How does an antibody grip a surface where positive charges sit among greasy side chains and exposed backbone? Covering polar groups strips away their water, so a binder has to offer them something in return while also fitting the nonpolar patches between them. That is the problem posed by this site on a ferrous iron transporter FeoA-like domain-containing protein from Bacillota.

The target sequence: MEQKMIPLSRVPEGRAARVVRLLTTGEMRRRLQDIGLIQGTKIECLQKSPAGDPVAYYVRGAVIALRSEDSDHIMVQYA

The starting antibody Fv: VH: EVQLVQSGAEVKKPGESLKISCKGSGYNFTDHFLGWVRQMPGKGLEWMGIIFPGDGETRYSPSFQGQVTISADKSISTAYLQWSSLKASDTAMYYCARLVLKSALSGYFDYWGQGTLVTVSS VL: QSVLTQPPSVSGAPGQRVTISCTGSSSNIDDDSDVHWYQQLPGTAPKLLIYGNNKRPSGVPDRFSGSKSGTSASLAITGLQSEDEADYYCQSWDDSTNDEVFGGGTKLTVL

This is the structural model for those sequences.
Amino acid sequence: MEQKMIPLSRVPEGRAARVVRLLTTGEMRRRLQDIGLIQGTKIECLQKSPAGDPVAYYVRGAVIALRSEDSDHIMVQYA
Amino acid sequence: EVQLVQSGAEVKKPGESLKISCKGSGYNFTDHFLGWVRQMPGKGLEWMGIIFPGDGETRYSPSFQGQVTISADKSISTAYLQWSSLKASDTAMYYCARLVLKSALSGYFDYWGQGTLVTVSS
Amino acid sequence: QSVLTQPPSVSGAPGQRVTISCTGSSSNIDDDSDVHWYQQLPGTAPKLLIYGNNKRPSGVPDRFSGSKSGTSASLAITGLQSEDEADYYCQSWDDSTNDEVFGGGTKLTVL
């Protein structure tokens, strides 16, 4: 049974998922690929800001902040 | 002005290969997703898959996975749809269209090519 | 069978209002999923008519409108004109199949 794909922006704090597909474009797409946010990469939602956006994520040993306008375009699956 | 211009009509026999094209102009071809849509004679629209020409990443509809190959040559702003072995059931009109994504779950096709008719018969 | 169900045909007289329904399920039409609409005039490629449930691209007259409620969407056409005779398709994402889906299409006949 195939696992449901969801946008990264829907992953709650403290939970991890794996990247299935980048649907970002432009400079953001290049930047995310450069830090290794590609198919199969584990990403964990660390903390949402008080307003709920931006959100801190743990990726390959680094912490990055993403806004929903970008994380809405990153497809992930739970293990 | 955004334009998607497709290759001309094809008449083929079962078992033959085919590669049809879609050339984009008037926009940054490598920075927009492009999709393929099939319309069988007298039938509705069916999504086949998408490509991001900038890096060649593809996603196929489950119904078309393994049935066709989507590719692009970004140096000439052209996307392709390819069959290794055509069947009579592949007879259809094929459209390319530019995909705009509001989110991973909300995409729509804002510009369409004129279509390429593929006829596969003995 | 299409995941999104549209009536096969609708008809109306010039000047009248018609609606075209698009019925789905919570897996493809809900608060988070948008519905888009396309017009395909006879012998031509589809053209974007409505996106994001109810938004019109430039050049689409305001007599075309869209709405979404529950697991259904609707395209309304007021002031019906002979050139509106076409096939109309709805489209959304289906999260149970992980697939983009089109409705089966509705043929509009102007009487």

All structures here are predicted, and each verdict on binding comes from scoring their interfaces rather than from measurement. H: and L: mark the antibody's heavy and light chains, target residues have no prefix, and numbering runs sequentially along each chain shown. Every trial is compared with the parent, the best design up to that point.

Q: What does H:Arg59→Ser do in CDR-H2?

A: It is predicted to strengthen binding greatly. The arginine lies against the target's Arg21, positive charge beside positive charge, whereas serine keeps the contact and hydrogen-bonds to Arg21. Relief from repulsion probably outweighs the loss of Arg21's salt bridge with H:Glu57 and its hydrogen bond to the H:Thr58 backbone. This variant becomes the parent.

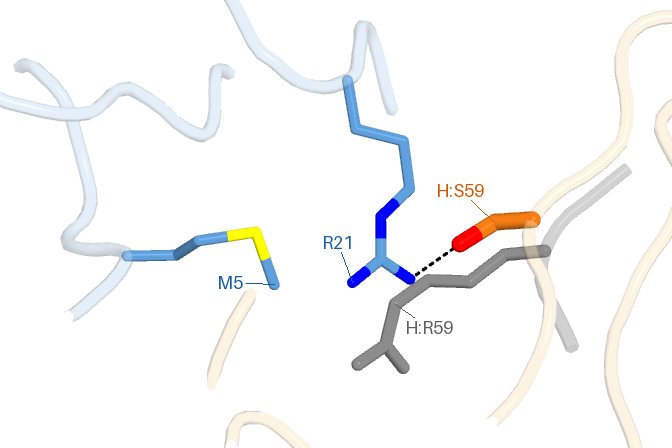
H:Arg59→Ser with the old side chain in gray, the new one in orange, and target Met5 and Arg21 in blue. These views use one predicted model apiece and draw its polar contacts as dashes; the discussion ignores those that don't recur across predictions.

Q: How does L:Asp95→Ser fare in CDR-L3?

A: It ranks far lower, and the parent stays. Serine still touches Lys4 but cannot reproduce the aspartate's salt bridge with it. Nearby, L:Trp93 loses Met75 and L:Asn98 lets go of Gln3 and Lys4, suggesting that the charge pair helps seat this loop in the parent.

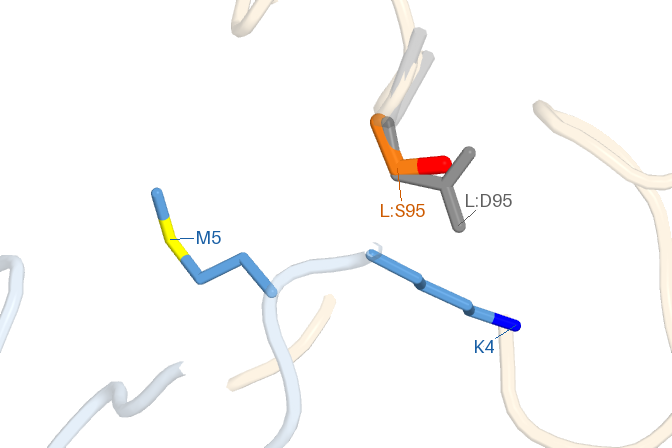
L:Asp95→Ser near target Lys4 and Met5, with the old binder laid onto the new pose.

Q: And its neighbor, L:Ser96→Ile?

A: This swap is inferior by the score and is dropped. Neither side chain makes lasting contact with the target, yet L:Asn98 loses its hydrogen bonds to the Gln3 and Met5 backbone and its packing against Lys4. The branched isoleucine may act indirectly, by reshaping the loop.

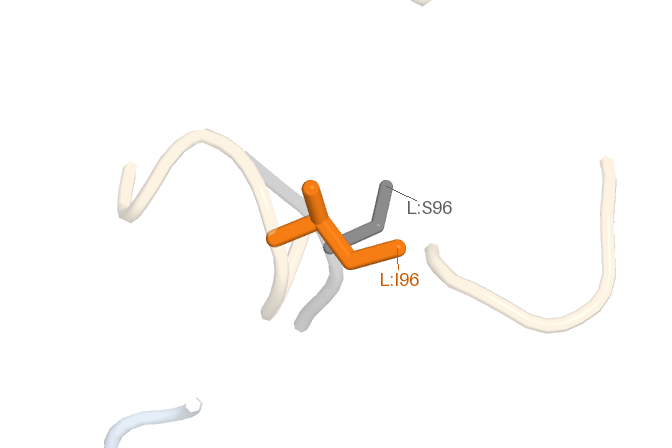
L:Ser96→Ile, with no target residue close enough to draw.

Q: What comes of shortening a CDR-H2 acid with H:Glu57→Asp?

A: Binding is predicted to improve, and the swap joins the parent. Both acids form a salt bridge with Arg29, so the contacts do not explain the gain. The shorter side chain may simply be easier to accommodate.

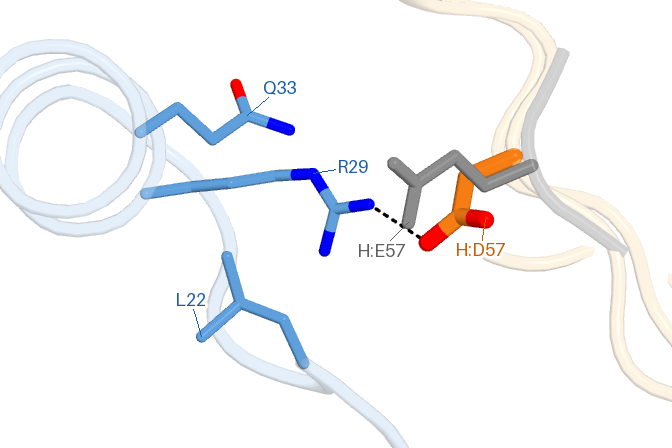
H:Glu57→Asp with target Leu22, Arg29 and Gln33.

Q: What if H:Ser59→Gln, H:Lys102→His and H:Ala104→Ile come together?

A: The trio is predicted to weaken binding sharply, and none is kept. Glutamine hydrogen-bonds to Arg21, but CDR-H3 gives up its backbone hydrogen bonds from positions 101 and 102 to His73 and from 104 to Asp72. Isoleucine rests against Pro7, Arg10 and Asp72, where alanine lay against His73 and Met75, and CDR-L3 sheds contacts with Met75 and Gln3. Added bulk may displace CDR-H3, though no single swap can be blamed.

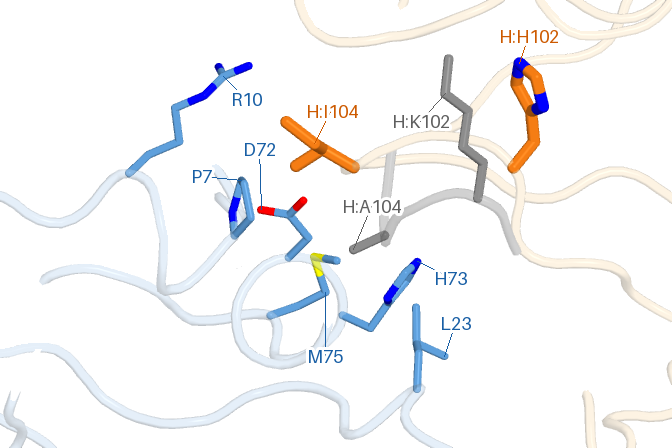
H:Ala104→Ile and H:Lys102→His with target Pro7, Arg10, Leu23, Asp72, His73 and Met75.

Q: How about H:Asp57→Arg, H:Ser59→Glu and L:Asp32→Tyr?

A: This set ranks far below the parent and is discarded. In the parent, H:Asp57 pairs with Arg29, H:Ser59 touches Arg21, and L:Asp32 in CDR-L1 pairs with Arg10. The variant cannot be placed reliably, so its contacts are unknown. Putting a positive charge near Arg29 and removing Arg10's partner are both plausible costs.

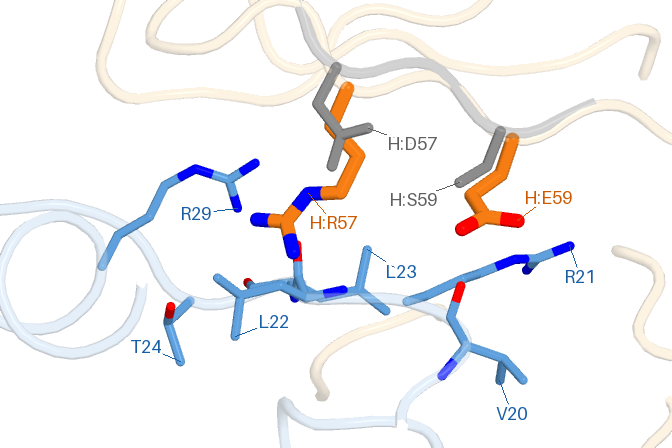
H:Asp57→Arg and H:Ser59→Glu laid onto the earlier pose, among target residues including Arg21 and Arg29.

Q: Where do H:Phe52→Tyr, H:Lys102→Thr and L:Asn98→Tyr lead?

A: They are predicted to impair binding severely, so the parent stands. H:Tyr52 keeps the packing against Thr25 and Arg29 and bonds to the Gly26 backbone, but H:Asp31 loses its own bond there. H:Thr102 only grazes His73, without the former backbone bond. L:Tyr98 gains a hydrogen bond to Gln77 while losing the Met5 backbone bond and the Lys4 contact. Packing at H:Ser59 and H:Ala104 also suffers. The new bonds apparently fail to repay the losses, though the swaps cannot be judged separately.

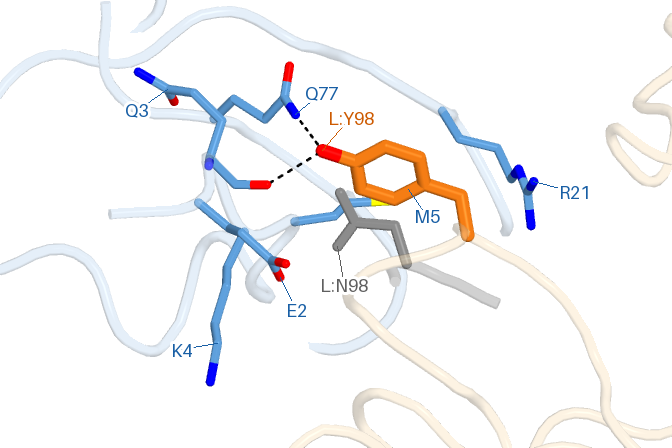
L:Asn98→Tyr with target Glu2, Gln3, Lys4, Met5, Arg21 and Gln77.

Q: What does L:Asp95→Ser do now that the parent carries H:Asp57?

A: Again it is far inferior by the score and is left out. The Lys4 salt bridge disappears, serine merely brushes Lys4 and Met5, and H:Ala104 slips off His73. The missing charge pair is common to both trials of this swap, making it the likeliest cause.

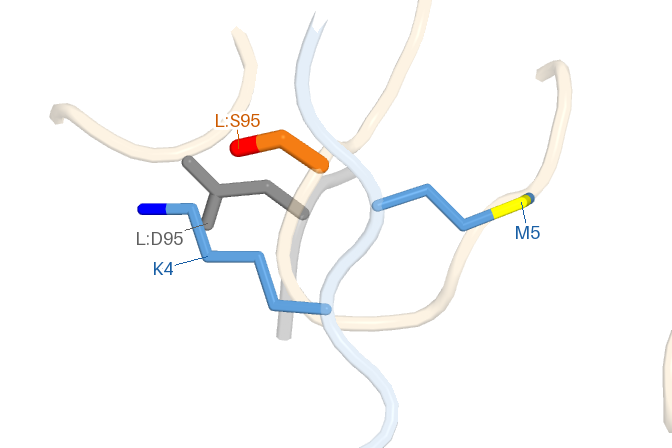
L:Asp95→Ser beside target Lys4 and Met5.

Q: What is the effect of L:Asn98→Ile?

A: Predicted binding weakens greatly, and asparagine stays. Its hydrogen bonds to the backbone of Gln3 and Met5 vanish in the variant, as does its contact with Lys4, leaving isoleucine resting on Met5 alone. H:Ala104 also loses His73. Exposed backbone likely needs a polar partner here, which a hydrocarbon side chain cannot supply.

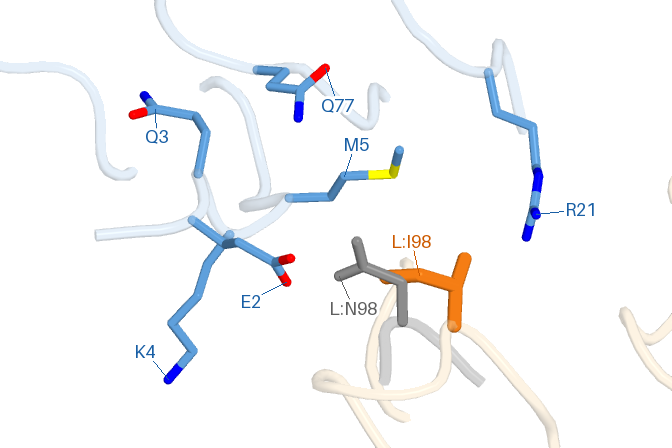
L:Asn98→Ile with target Glu2, Gln3, Lys4, Met5, Arg21 and Gln77.

Q: How do H:Leu101→Val, H:Gly107→Gln and L:Asp95→Ser perform together?

A: The combination ranks higher, and all three swaps pass into the parent. Valine keeps leucine's Leu23 contact and backbone bond to His73, and adds packing against His73. Glutamine lightly touches Leu23, where glycine had no regular contact, and H:Ala104 trades His73 for Pro7. L:Ser95 touches Lys4 without a salt bridge. Since that swap ranks far lower alone, the CDR-H3 changes probably supply the gain, but their shares are unknown.

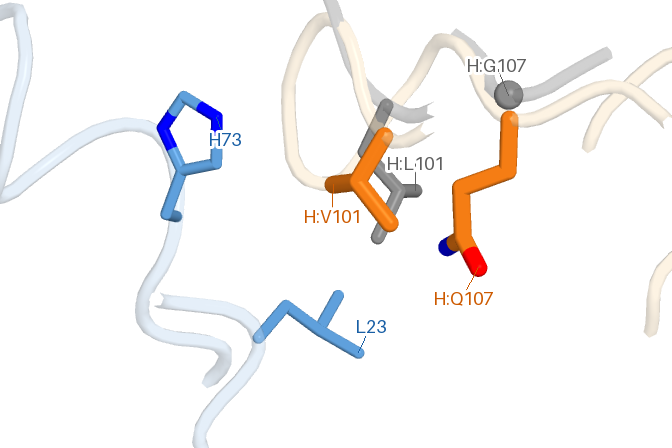
H:Leu101→Val and H:Gly107→Gln with target Leu23 and His73.

Q: What happens with H:Phe33→Asn, H:Asp55→Glu and H:Ser59→Tyr?

A: A large drop in rank follows, and the parent is retained. No trustworthy pose emerges, so only the old contacts offer clues. The swaps remove a CDR-H1 ring lying on Leu23 and Thr25, lengthen the acid that meets Arg29 and Gln33, and add bulk beside Arg21. Any of these could contribute.

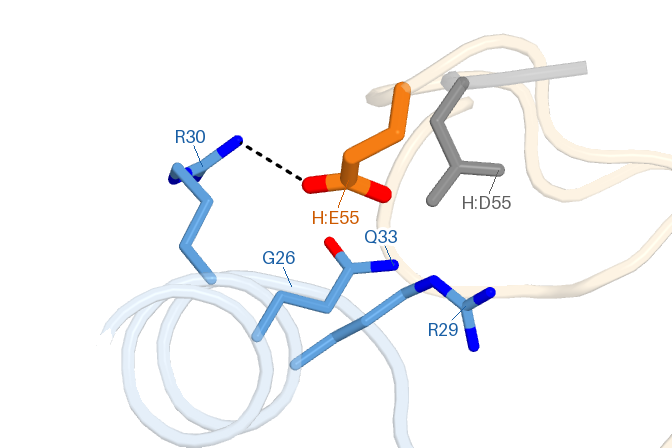
H:Asp55→Glu with target Gly26, Arg29, Arg30 and Gln33.

Q: What about H:Asp55→Thr by itself?

A: It is predicted to impair binding heavily and is not adopted. Aspartate forms a salt bridge with Arg29 and a hydrogen bond with Gln33. Neutral threonine holds no lasting contact, and the antibody sits differently on the target, which suggests that this acid helps fix its orientation.

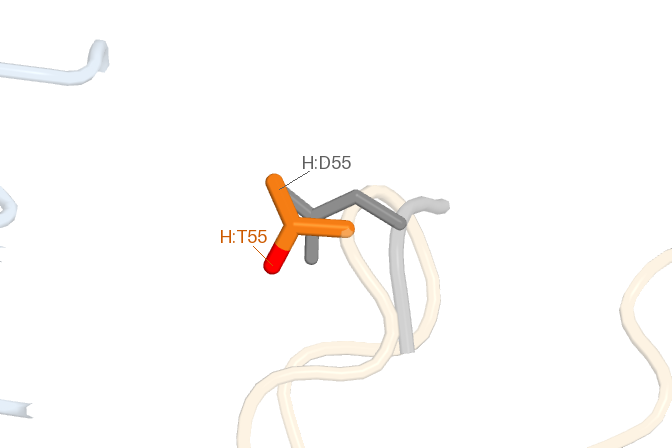
H:Asp55→Thr, with the old binder laid onto the new pose and no target residue close enough to draw.

Q: How does the set H:Phe33→Asn, H:Asp55→Tyr and H:Asp57→Ser compare?

A: By the score it is far inferior, leaving the parent in place. The modelled pose is too uncertain to read. Arg29 is deprived of its acidic partners, and Leu23 and Thr25 of the H:Phe33 ring. The result fits an important role for H:Asp55 without isolating it.

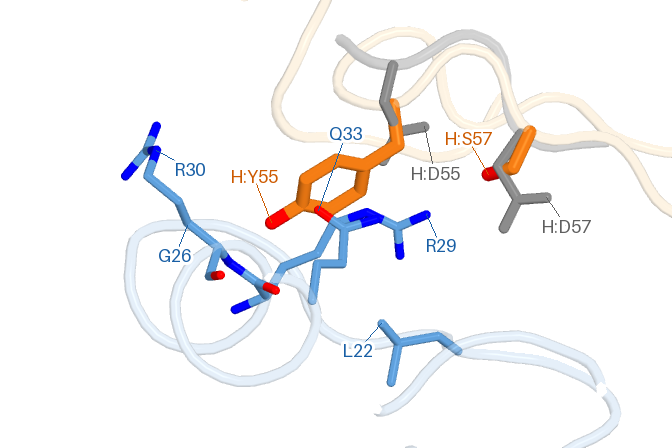
H:Asp55→Tyr and H:Asp57→Ser laid onto the earlier pose, with target Leu22, Gly26, Arg29, Arg30 and Gln33.

Q: What does a different ring, L:Trp93→Tyr, bring to CDR-L3?

A: It ranks lower, so tryptophan remains. The broad indole spans Met5 and Met75, while tyrosine reaches only Met75, and L:Asn98 loses touch with Lys4. The smaller ring seems to cover this nonpolar patch less well.

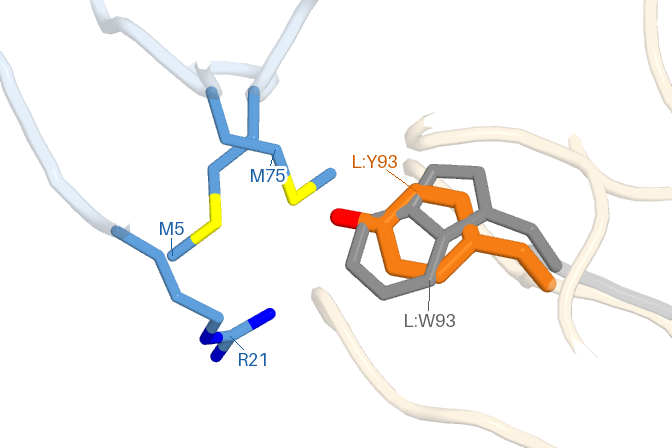
L:Trp93→Tyr with target Met5, Arg21 and Met75.

Q: What follows from H:Asp57→Ala?

A: Predicted binding is essentially unchanged, and the parent keeps aspartate. Alanine gives up the salt bridge and scarcely reaches Arg29. That bridge therefore seems to add little, perhaps because H:Asp55 already serves the same arginine. Aspartate's earlier edge over glutamate may reflect its smaller size.

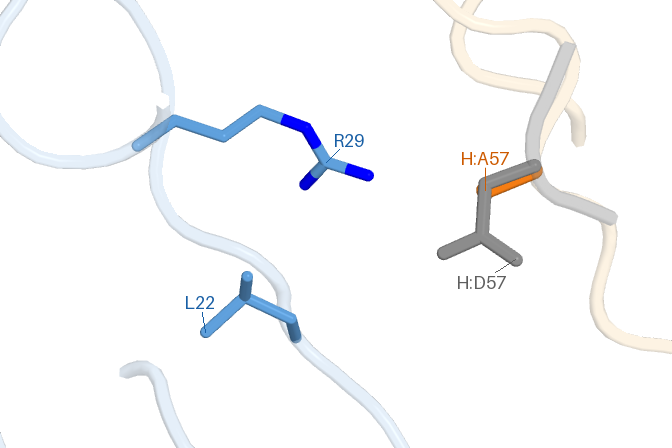
H:Asp57→Ala with target Leu22 and Arg29.

The best design overall carries H:Glu57→Asp, H:Arg59→Ser, H:Leu101→Val, H:Gly107→Gln and L:Asp95→Ser. It ranks far higher than the start, and its interface is predicted with confidence.

Its sequence: VH: EVQLVQSGAEVKKPGESLKISCKGSGYNFTDHFLGWVRQMPGKGLEWMGIIFPGDGDTSYSPSFQGQVTISADKSISTAYLQWSSLKASDTAMYYCARLVVKSALSQYFDYWGQGTLVTVSS VL: QSVLTQPPSVSGAPGQRVTISCTGSSSNIDDDSDVHWYQQLPGTAPKLLIYGNNKRPSGVPDRFSGSKSGTSASLAITGLQSEDEADYYCQSWDSSTNDEVFGGGTKLTVL

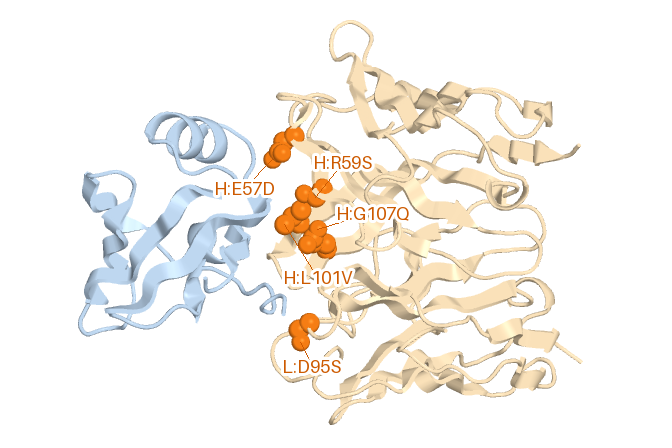
The whole final complex, with the target in pale blue, the binder in pale orange, and side chains that differ from the start as orange spheres.

So what does this target want? Around its arginines, the predictions favor aspartate at H:55 for Arg29 and Gln33, and a small polar residue at H:59 beside Arg21. A short side chain suits H:57, with or without charge. In CDR-L3 they favor tryptophan at L:93 across Met5 and Met75, asparagine at L:98 against the target backbone, and serine over isoleucine at L:96. Aspartate at L:95, facing Lys4, is preferred in both direct comparisons, although the best design does without it.

In CDR-H3, the favored arrangement pairs H:Val101 with H:Gln107, keeps H:Ala104 small, and preserves the backbone hydrogen bonds to Asp72 and His73. The best design also retains the rings of H:Phe33 and H:Phe52 around Thr25 and the L:Asp32 salt bridge to Arg10, though none is tested alone. The predictions argue against a positive charge beside Arg21, against removing the acid at H:55, and against bulkier side chains that come at the cost of backbone hydrogen bonds.